# Side-chain swaps in a nanobody against LuxU

An aspartate on a helix of LuxU, a phosphorelay protein from Vibrio, formed the only salt bridge with the starting nanobody, at a site otherwise rich in nonpolar side chains. All structures and binding outcomes described here were computed, and none was measured.

Target sequence: MKAVVNTDKIDELSRDIGEENLPMLFSIFIGELVDYAEALANGPTEQSEAEEQLKAISHSLKSSAASFGAERLCEFATRLDARYKTGEPINTDENRETMITCLHITKDEFIKLTE

Starting nanobody: EVQLVESGGGLVQPGGSLTLSCAASGFTFSTSNFAWYRQAPGKKRELVAYISSGGRTNYMDSVKGRFTISRDNAKNSVYLQMNSLRAEDTAVYYCAKLETPSGALLLSGDTYWGQGTLVTVSS

Folding the sequences together gives this model.
């Protein structure tokens, strides 16, 4: 299982954008994680709409989680994105619960980093 | 293609107000994330305000309570309401379209920029 966060990637980010900009970026990322978790918990009940929602969230997280070094979240999002591309349905209760859990774990870790 | 056109800049006195607008075209507006950046002469471009496709907003500390970012999906427009303006708010303000909420804030090739609008706060 991948680490929740890769702090070497966080150090890279800090150097690239300036340490003074990091709190706002962390706040934006935390907000993204909260929004996605809420969307999955309260999302559409129709299977095709729910499938599109989970696919869109997974695809977006693959990029943003990678940028922030959120490696565990990135790994799961990448796995769902790849599965969708092979034509496999990804919207299952298990996958939604796993994504929601991973979103909250990642959010909590990034909140710690803002202190 | 992707176009972002800022307007509404100008000269304003300290304590005054100004509304910036960003007209967007060439992409699906309602699912996009936007930010305002600013750049004062000789300074790095800094992130001022962010708004997600779902309407969540974030602000740099020095503008909280004074600036408000908003969007109007019907008009394909993003706004920055600036109140209680200070001399240090003087800058060229840029509207940006972000591919992802946080990853694109690294100002990579995945960020699209407008031409900027000048805000001068001076007596």
């Amino acid at each position: 299982m991948k680490a929740v966060v890769n702090t070497d990637k966080i150090d890279e980010l800090s150097r690239d954008i300036g340490e003074e900009n990091l709190p706002m970026l962390f706040s934006i990322f935390i907000g993204e994680l909260v929004d996605y978790a809420e969307a999955l918990a309260n999302g559409p009940t129709e299977q095709s709409e729910a499938e599109e929602q989970l696919k869109a969230i997974s695809h977006s997280l693959k990029s943003s989680a990678a940028s922030f070094g959120a490696e565990r979240l990135c790994e799961f999002a990448t796995r769902l994105d790849a599965r969708y591309k092979t034509g496999e349905p990804i919207n299952t209760d298990e996958n939604r619960e796993t994504m929601i859990t991973c979103l909250h774990i990642t959010k909590d870790e990034f909140i710690k980093l803002t202190e | 293609e992707v176009q972002l056109v800022e307007s509404g800049g100008g000269l304003v006195q300290p304590g005054g107000s100004l509304t910036l607008s960003c007209a967007a075209s060439g992409f699906t507006f309602s699912t996009s994330n936007f930010a305002w950046y600013r750049q004062a002469p000789g300074k790095k471009r800094e992130l001022v305000a962010y708004i997600s496709s779902g309407g969540r907003t974030n602000y740099m500390d020095s503008v909280k309570g004074r600036f408000t970012i908003s969007r109007d999906n019907a008009k394909n427009s993003v706004y920055l309401q600036m109140n209680s303006l200070r001399a240090e708010d003087t800058a060229v303000y840029y509207c940006a379209k972000l591919e992802t909420p946080s990853g694109a804030l690294l100002l990579s090739g995945d960020t699209y920029w407008g031409q900027g609008t000048l805000v001068t706060v001076s007596s």

Numbering runs sequentially along each chain and follows no antibody scheme. The aspartate, target D35, paired with R56 in the binder's CDR2 loop. Binder Y50 and N58, with framework L47, covered target M24 and I28. From CDR3, P101, S102 and L105 met target E32, F68 and L25, respectively. Each mutant was built on the working design, the best sequence so far, and compared with it.

## P101I

Binder P101, in CDR3, rested against target E32. The binder bearing P101I was predicted to perform like the working design, and the swap was not kept. Isoleucine reached target I28, F29 and F68 as well as E32, but this wider nonpolar contact brought no evident advantage.

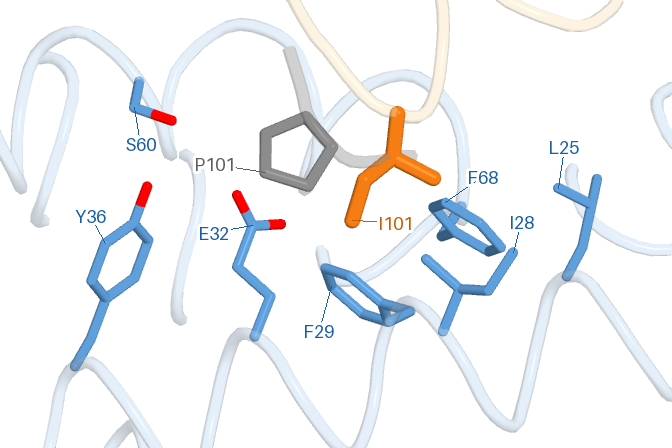
P101I, with the old side chain in gray, the new one in orange and target residues, including I28, F29, E32 and F68, in blue. These views use one predicted model apiece and draw its polar contacts as dashes; a bond that most other predictions lack is treated as absent in the text.

## N58G/T100N

In CDR2, N58 lay against target M24 and I28, while T100 in CDR3 grazed target S60, S63 and S64. The binder with N58G/T100N was a comparable predicted hit, so the working design stood. G58 gave up most of the old contact, and N100 hydrogen-bonded to target S60. Binder Y50 and L105 gained contact with target M24, and L106 with target L25, while P101 left target E32. Gains and losses may have cancelled.

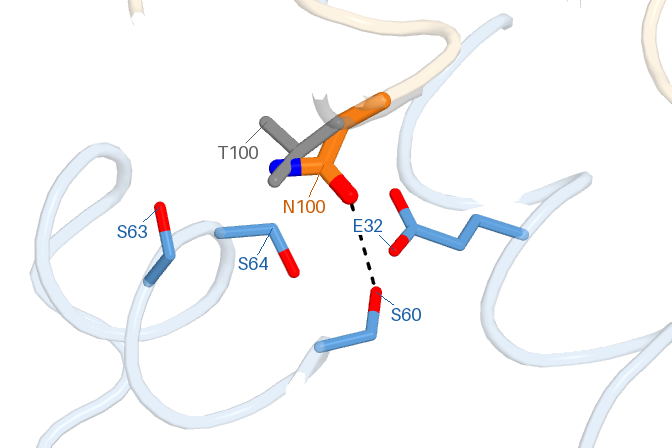
T100N beside target E32, S60, S63 and S64.

## R56Y

Binder R56 lay over target G31 and formed the salt bridge to D35. The computed binding call for R56Y was a loss, and the swap was dropped. Tyrosine still covered G31, but the salt bridge disappeared and the binder shifted on the target. A neutral ring probably could not replace the attraction between arginine and a carboxylate.

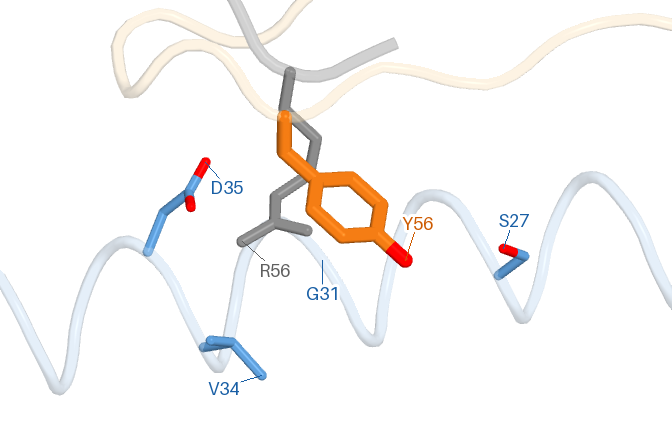
R56Y with target S27, G31, V34 and D35.

## S52N/P101G

S52 in CDR2 only brushed target D35, and P101 in CDR3 leaned on target E32. Incorporating S52N/P101G was predicted to boost affinity, and both swaps entered the working design. Neither new residue made more than glancing contact, but the backbone of binder S102 gained a hydrogen bond to target E32, and L106 settled against target L25 and S67. Replacing rigid proline with flexible glycine may have let the loop fit more closely, although neither swap was tested alone.

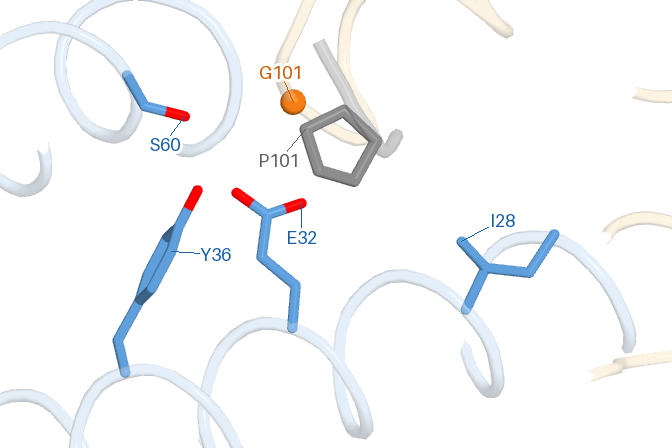
P101G near target I28, E32, Y36 and S60.

## R56N

In the new working design, R56 still met target G31 and D35. The binder bearing R56N underperformed that design in the predictions and was set aside. Asparagine held no lasting contact with the target. Though polar, it is uncharged and was probably too short to span the gap.

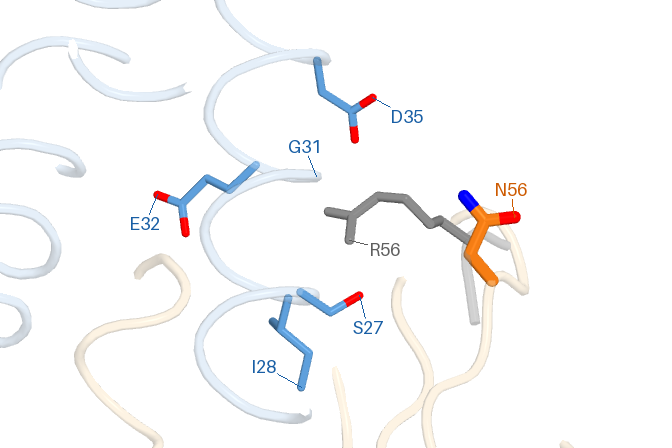
R56N opposite target G31, E32 and D35.

## Y59M

Y59, in CDR2, made only marginal contact with target M24. The binder with Y59M was modelled as a comparable hit, leaving the working design unchanged. Methionine was equally peripheral, which suggested that the aromatic ring contributed little to the interface.

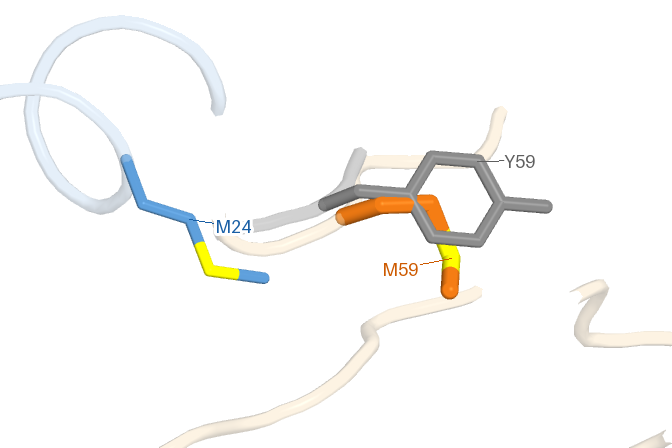
Y59M near target M24.

## R56I

This swap put a branched hydrocarbon in place of the binder arginine that engaged target G31 and D35. The predicted binding call for R56I was a large loss, and arginine stayed. Isoleucine found no stable partner on the target. Its side chain offers neither charge nor hydrogen bonds, a likely drawback near an aspartate, though the contacts did not explain the size of the loss.

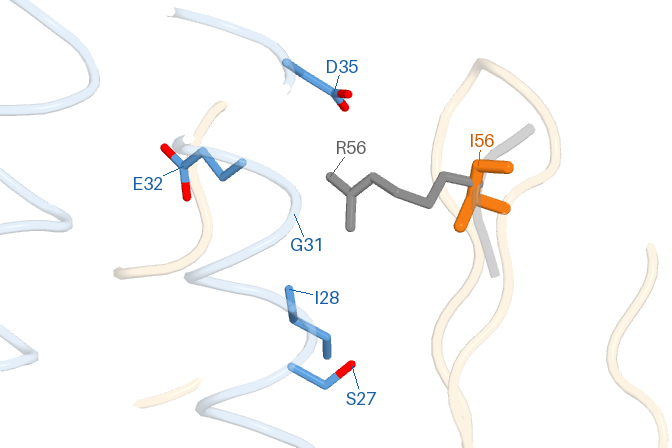
R56I with target S27, I28, G31, E32 and D35.

## Y59V

Binder Y59, at the fringe of target M24, was exchanged for the much smaller valine. Incorporating Y59V was expected to leave affinity about the same, and tyrosine was retained. Valine also just skimmed M24, again suggesting that side-chain size mattered little here.

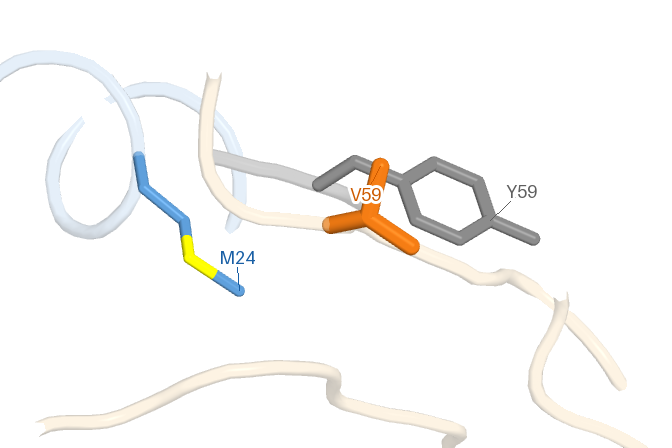
Y59V beside target M24.

## R56E/S102G

Binder R56 paired with target D35, while S102 in CDR3 touched target F29 and hydrogen-bonded to E32 through both backbone and side chain. The binder bearing R56E/S102G was predicted to underperform the working design by a wide margin and was discarded. E56 placed a negative charge near D35, and G102 kept only the backbone bond, although binder L47 gained contact with target L25. Charge repulsion was a plausible cause, but the missing serine could also have contributed.

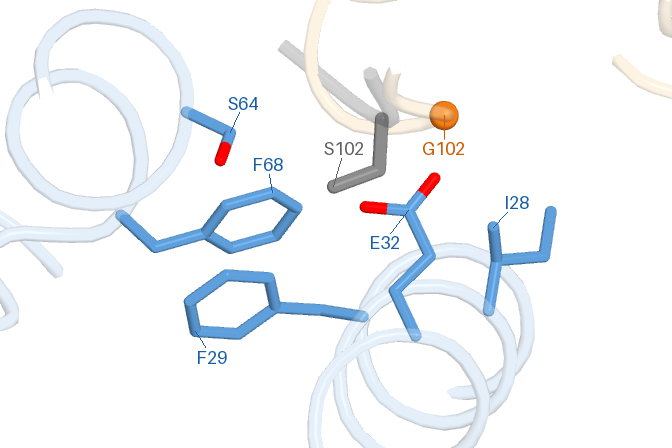
S102G among target I28, F29, E32, S64 and F68.

## N58D/G101P

Binder N58 contacted target M24 and I28 and hydrogen-bonded to S27, whereas G101 scarcely reached target E32 and S60. The binder with N58D/G101P was a weaker predicted hit and was not retained. D58 held S27 and I28 but lost M24, and the restored proline again met E32. Binder L106 lost target L25 and F68, while L47 gained a backbone hydrogen bond to target N21. Either a stiffer CDR3 or the new charge in CDR2 could have been responsible.

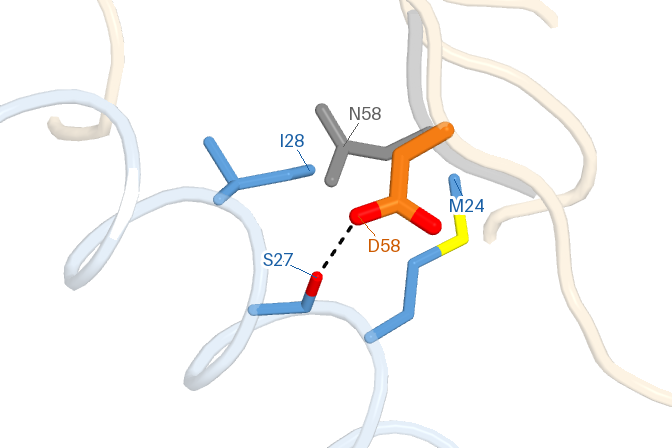
N58D with target M24, S27 and I28.

## Y50R

The ring of Y50, in CDR2, sat against target I28. The computed binding call for Y50R was a large loss, so tyrosine remained. Arginine also touched I28, so a change of partner could not explain the result. More likely, it was costly to bury a charge against a hydrocarbon side chain that could not replace the surrounding water.

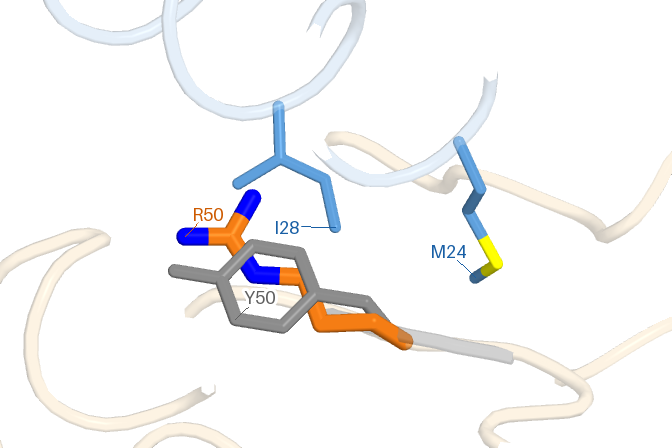
Y50R next to target M24 and I28.

## N58R

Binder N58, the partner of target M24, S27 and I28, was replaced by arginine. Incorporating N58R was predicted to reduce affinity, and the swap was rejected. R58 preserved the S27 hydrogen bond and the I28 contact but lost M24, and binder R56 came away from target G31. A long cation so near R56 may have been unfavorable.

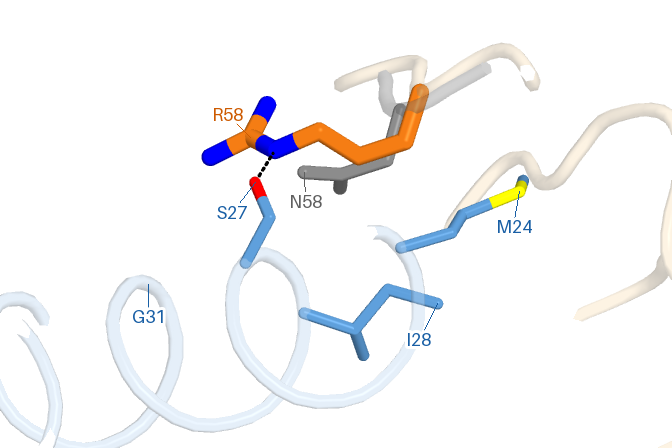
N58R with target M24, S27, I28 and G31.

## Y59R/G103Y

Binder Y59 lightly touched target M24, and G103 in CDR3 skirted target S64, S67 and F68. The binder bearing Y59R/G103Y was predicted to underperform the working design, and neither swap was kept. R59 stayed peripheral. Y103 pressed against F68, while binder L106 lost S67 and F68. The new ring may have displaced a useful leucine, although an effect of the charge at 59 could not be excluded.

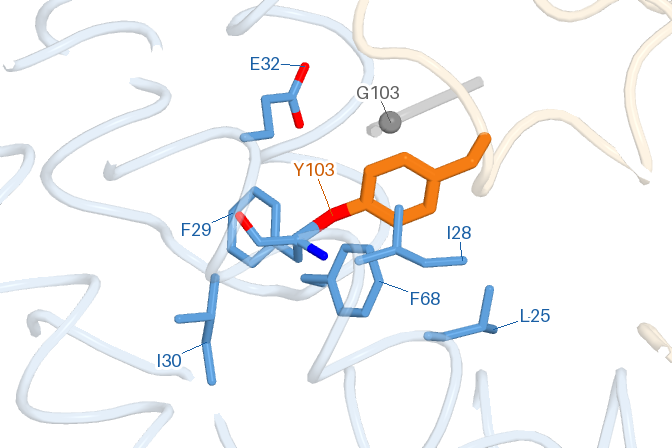
G103Y, with the old binder laid onto the new pose, near target L25, F29, E32 and F68.

## N58D/S102G

Binder N58 bridged target M24, S27 and I28, and S102 engaged target F29 and E32. The binder with N58D/S102G was computed to be a weaker hit, so the working design stood. D58 lost M24, G102 retained only its backbone bond to E32, and binder L106 lost target F68. New framework contacts, from R45 and L47 to target N21 and from L47 to target L25, apparently did not compensate. Both swaps had appeared in other losing pairs, but neither had been isolated.

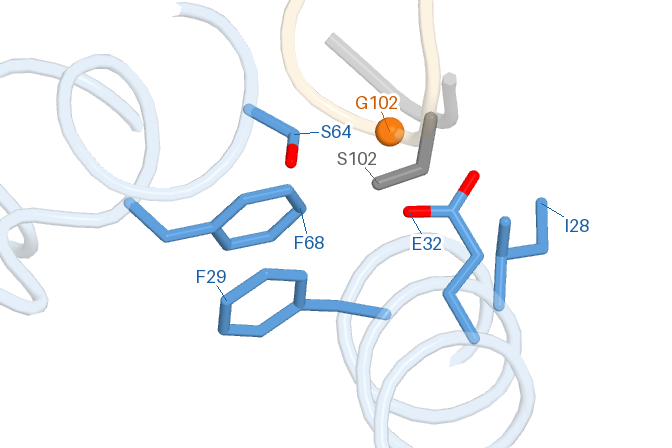
S102G beside target F29, E32, S64 and F68.

## N58W/L106I

Binder N58 met target M24, S27 and I28, while L106 in CDR3 nestled among target L13, L25, S67 and F68. The predicted binding call for N58W/L106I was essentially no change, and the pair was not adopted. Tryptophan lay along S27 and I28 and hydrogen-bonded to the backbone and side chain of S27, perhaps offsetting the loss of L25 by I106. Binder R56 left target G31, as it had with N58R, so that separation did not always bring a net penalty.

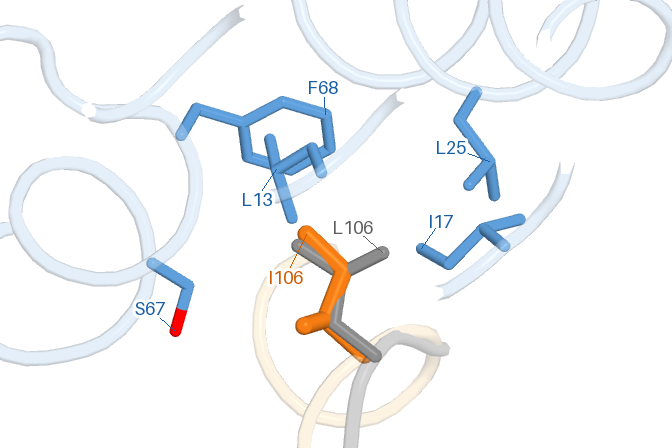
L106I among target L13, I17, L25, S67 and F68.

## T111L

T111, late in CDR3, had no persistent contact with the target. Incorporating T111L was predicted to boost affinity, and the swap joined the working design. Leucine also stayed clear of the target, but binder S102 and G103 gained backbone hydrogen bonds to target S64. The effect was presumably indirect, perhaps a change in how the loop sat against the rest of the nanobody.

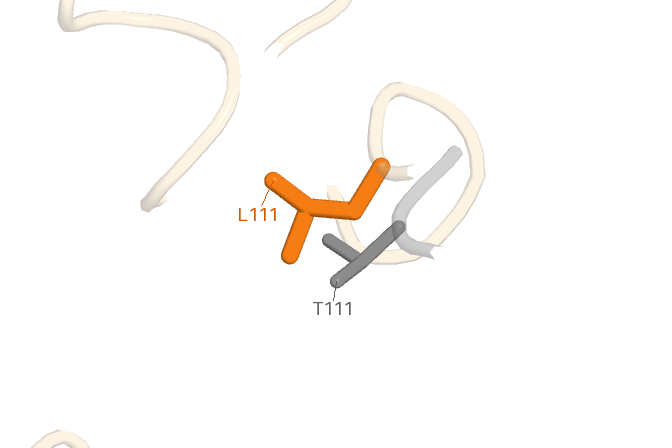
T111L, with no target residue close enough to be drawn.

## G103S/L105A

The backbone of binder G103 hydrogen-bonded to target S64, and L105 lay against target L25 and I28. The binder bearing G103S/L105A was predicted to outperform the working design, and both swaps were kept. S103 bonded to target E32 through backbone and side chain, while binder S102 released its bonds to E32 and S64. A105 made no sustained contact, but binder A104 met target S63 and S64, and N58 gained a bond to the backbone of target S27. CDR3 appeared to have resettled with different residues facing the target, a change attributable only to the pair.

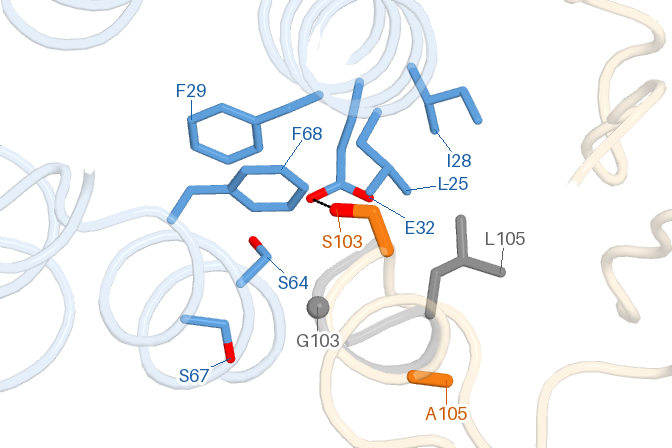
G103S and L105A with target L25, I28, F29, E32, S64, S67 and F68.

## S52N/P101G/G103S/L105A/T111L

The best design overall carried these five swaps and ranked far above the start in predicted binding.

Final sequence: EVQLVESGGGLVQPGGSLTLSCAASGFTFSTSNFAWYRQAPGKKRELVAYINSGGRTNYMDSVKGRFTISRDNAKNSVYLQMNSLRAEDTAVYYCAKLETGSSAALLSGDLYWGQGTLVTVSS

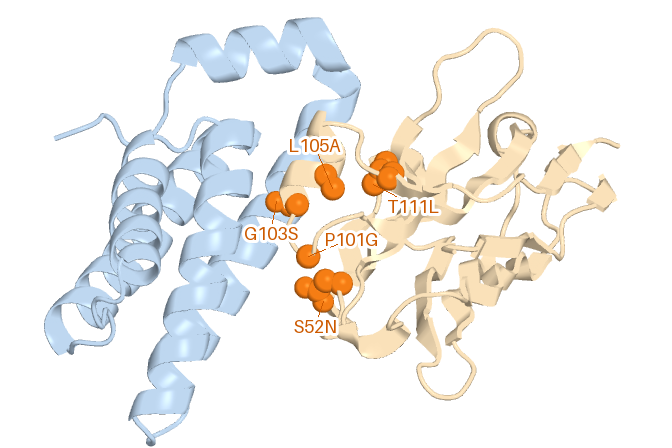
The whole final complex, with the target in pale blue, the binder in pale orange and the side chains that differ from the start as orange spheres.

In this confidently modelled interface, CDR2 held the target's helical stretch from S27 to D35. The predictions favored a long, positive arginine at binder position 56 to pair with target D35, which also accepted a hydrogen bond from N52. They favored aromatic Y50 against target I28, with L47 covering target M24. At 58, neutral asparagine bonded to target S27, and glycine and tryptophan were tolerated within double swaps. Position 59 accepted methionine or valine.

In CDR3, the predictions favored small residues from 101 to 105, including a serine able to hydrogen-bond to target E32. Leucines then covered the nonpolar surface, L106 on target L25 and I28, and L107 on target L13, L25, S67 and F68. Leucine was also preferred at 111, away from the interface. The changes to avoid, by these predictions, were replacing R56, putting arginine at 50 or 58 and, less certainly, placing aspartate at 58 or a bulky ring at 103.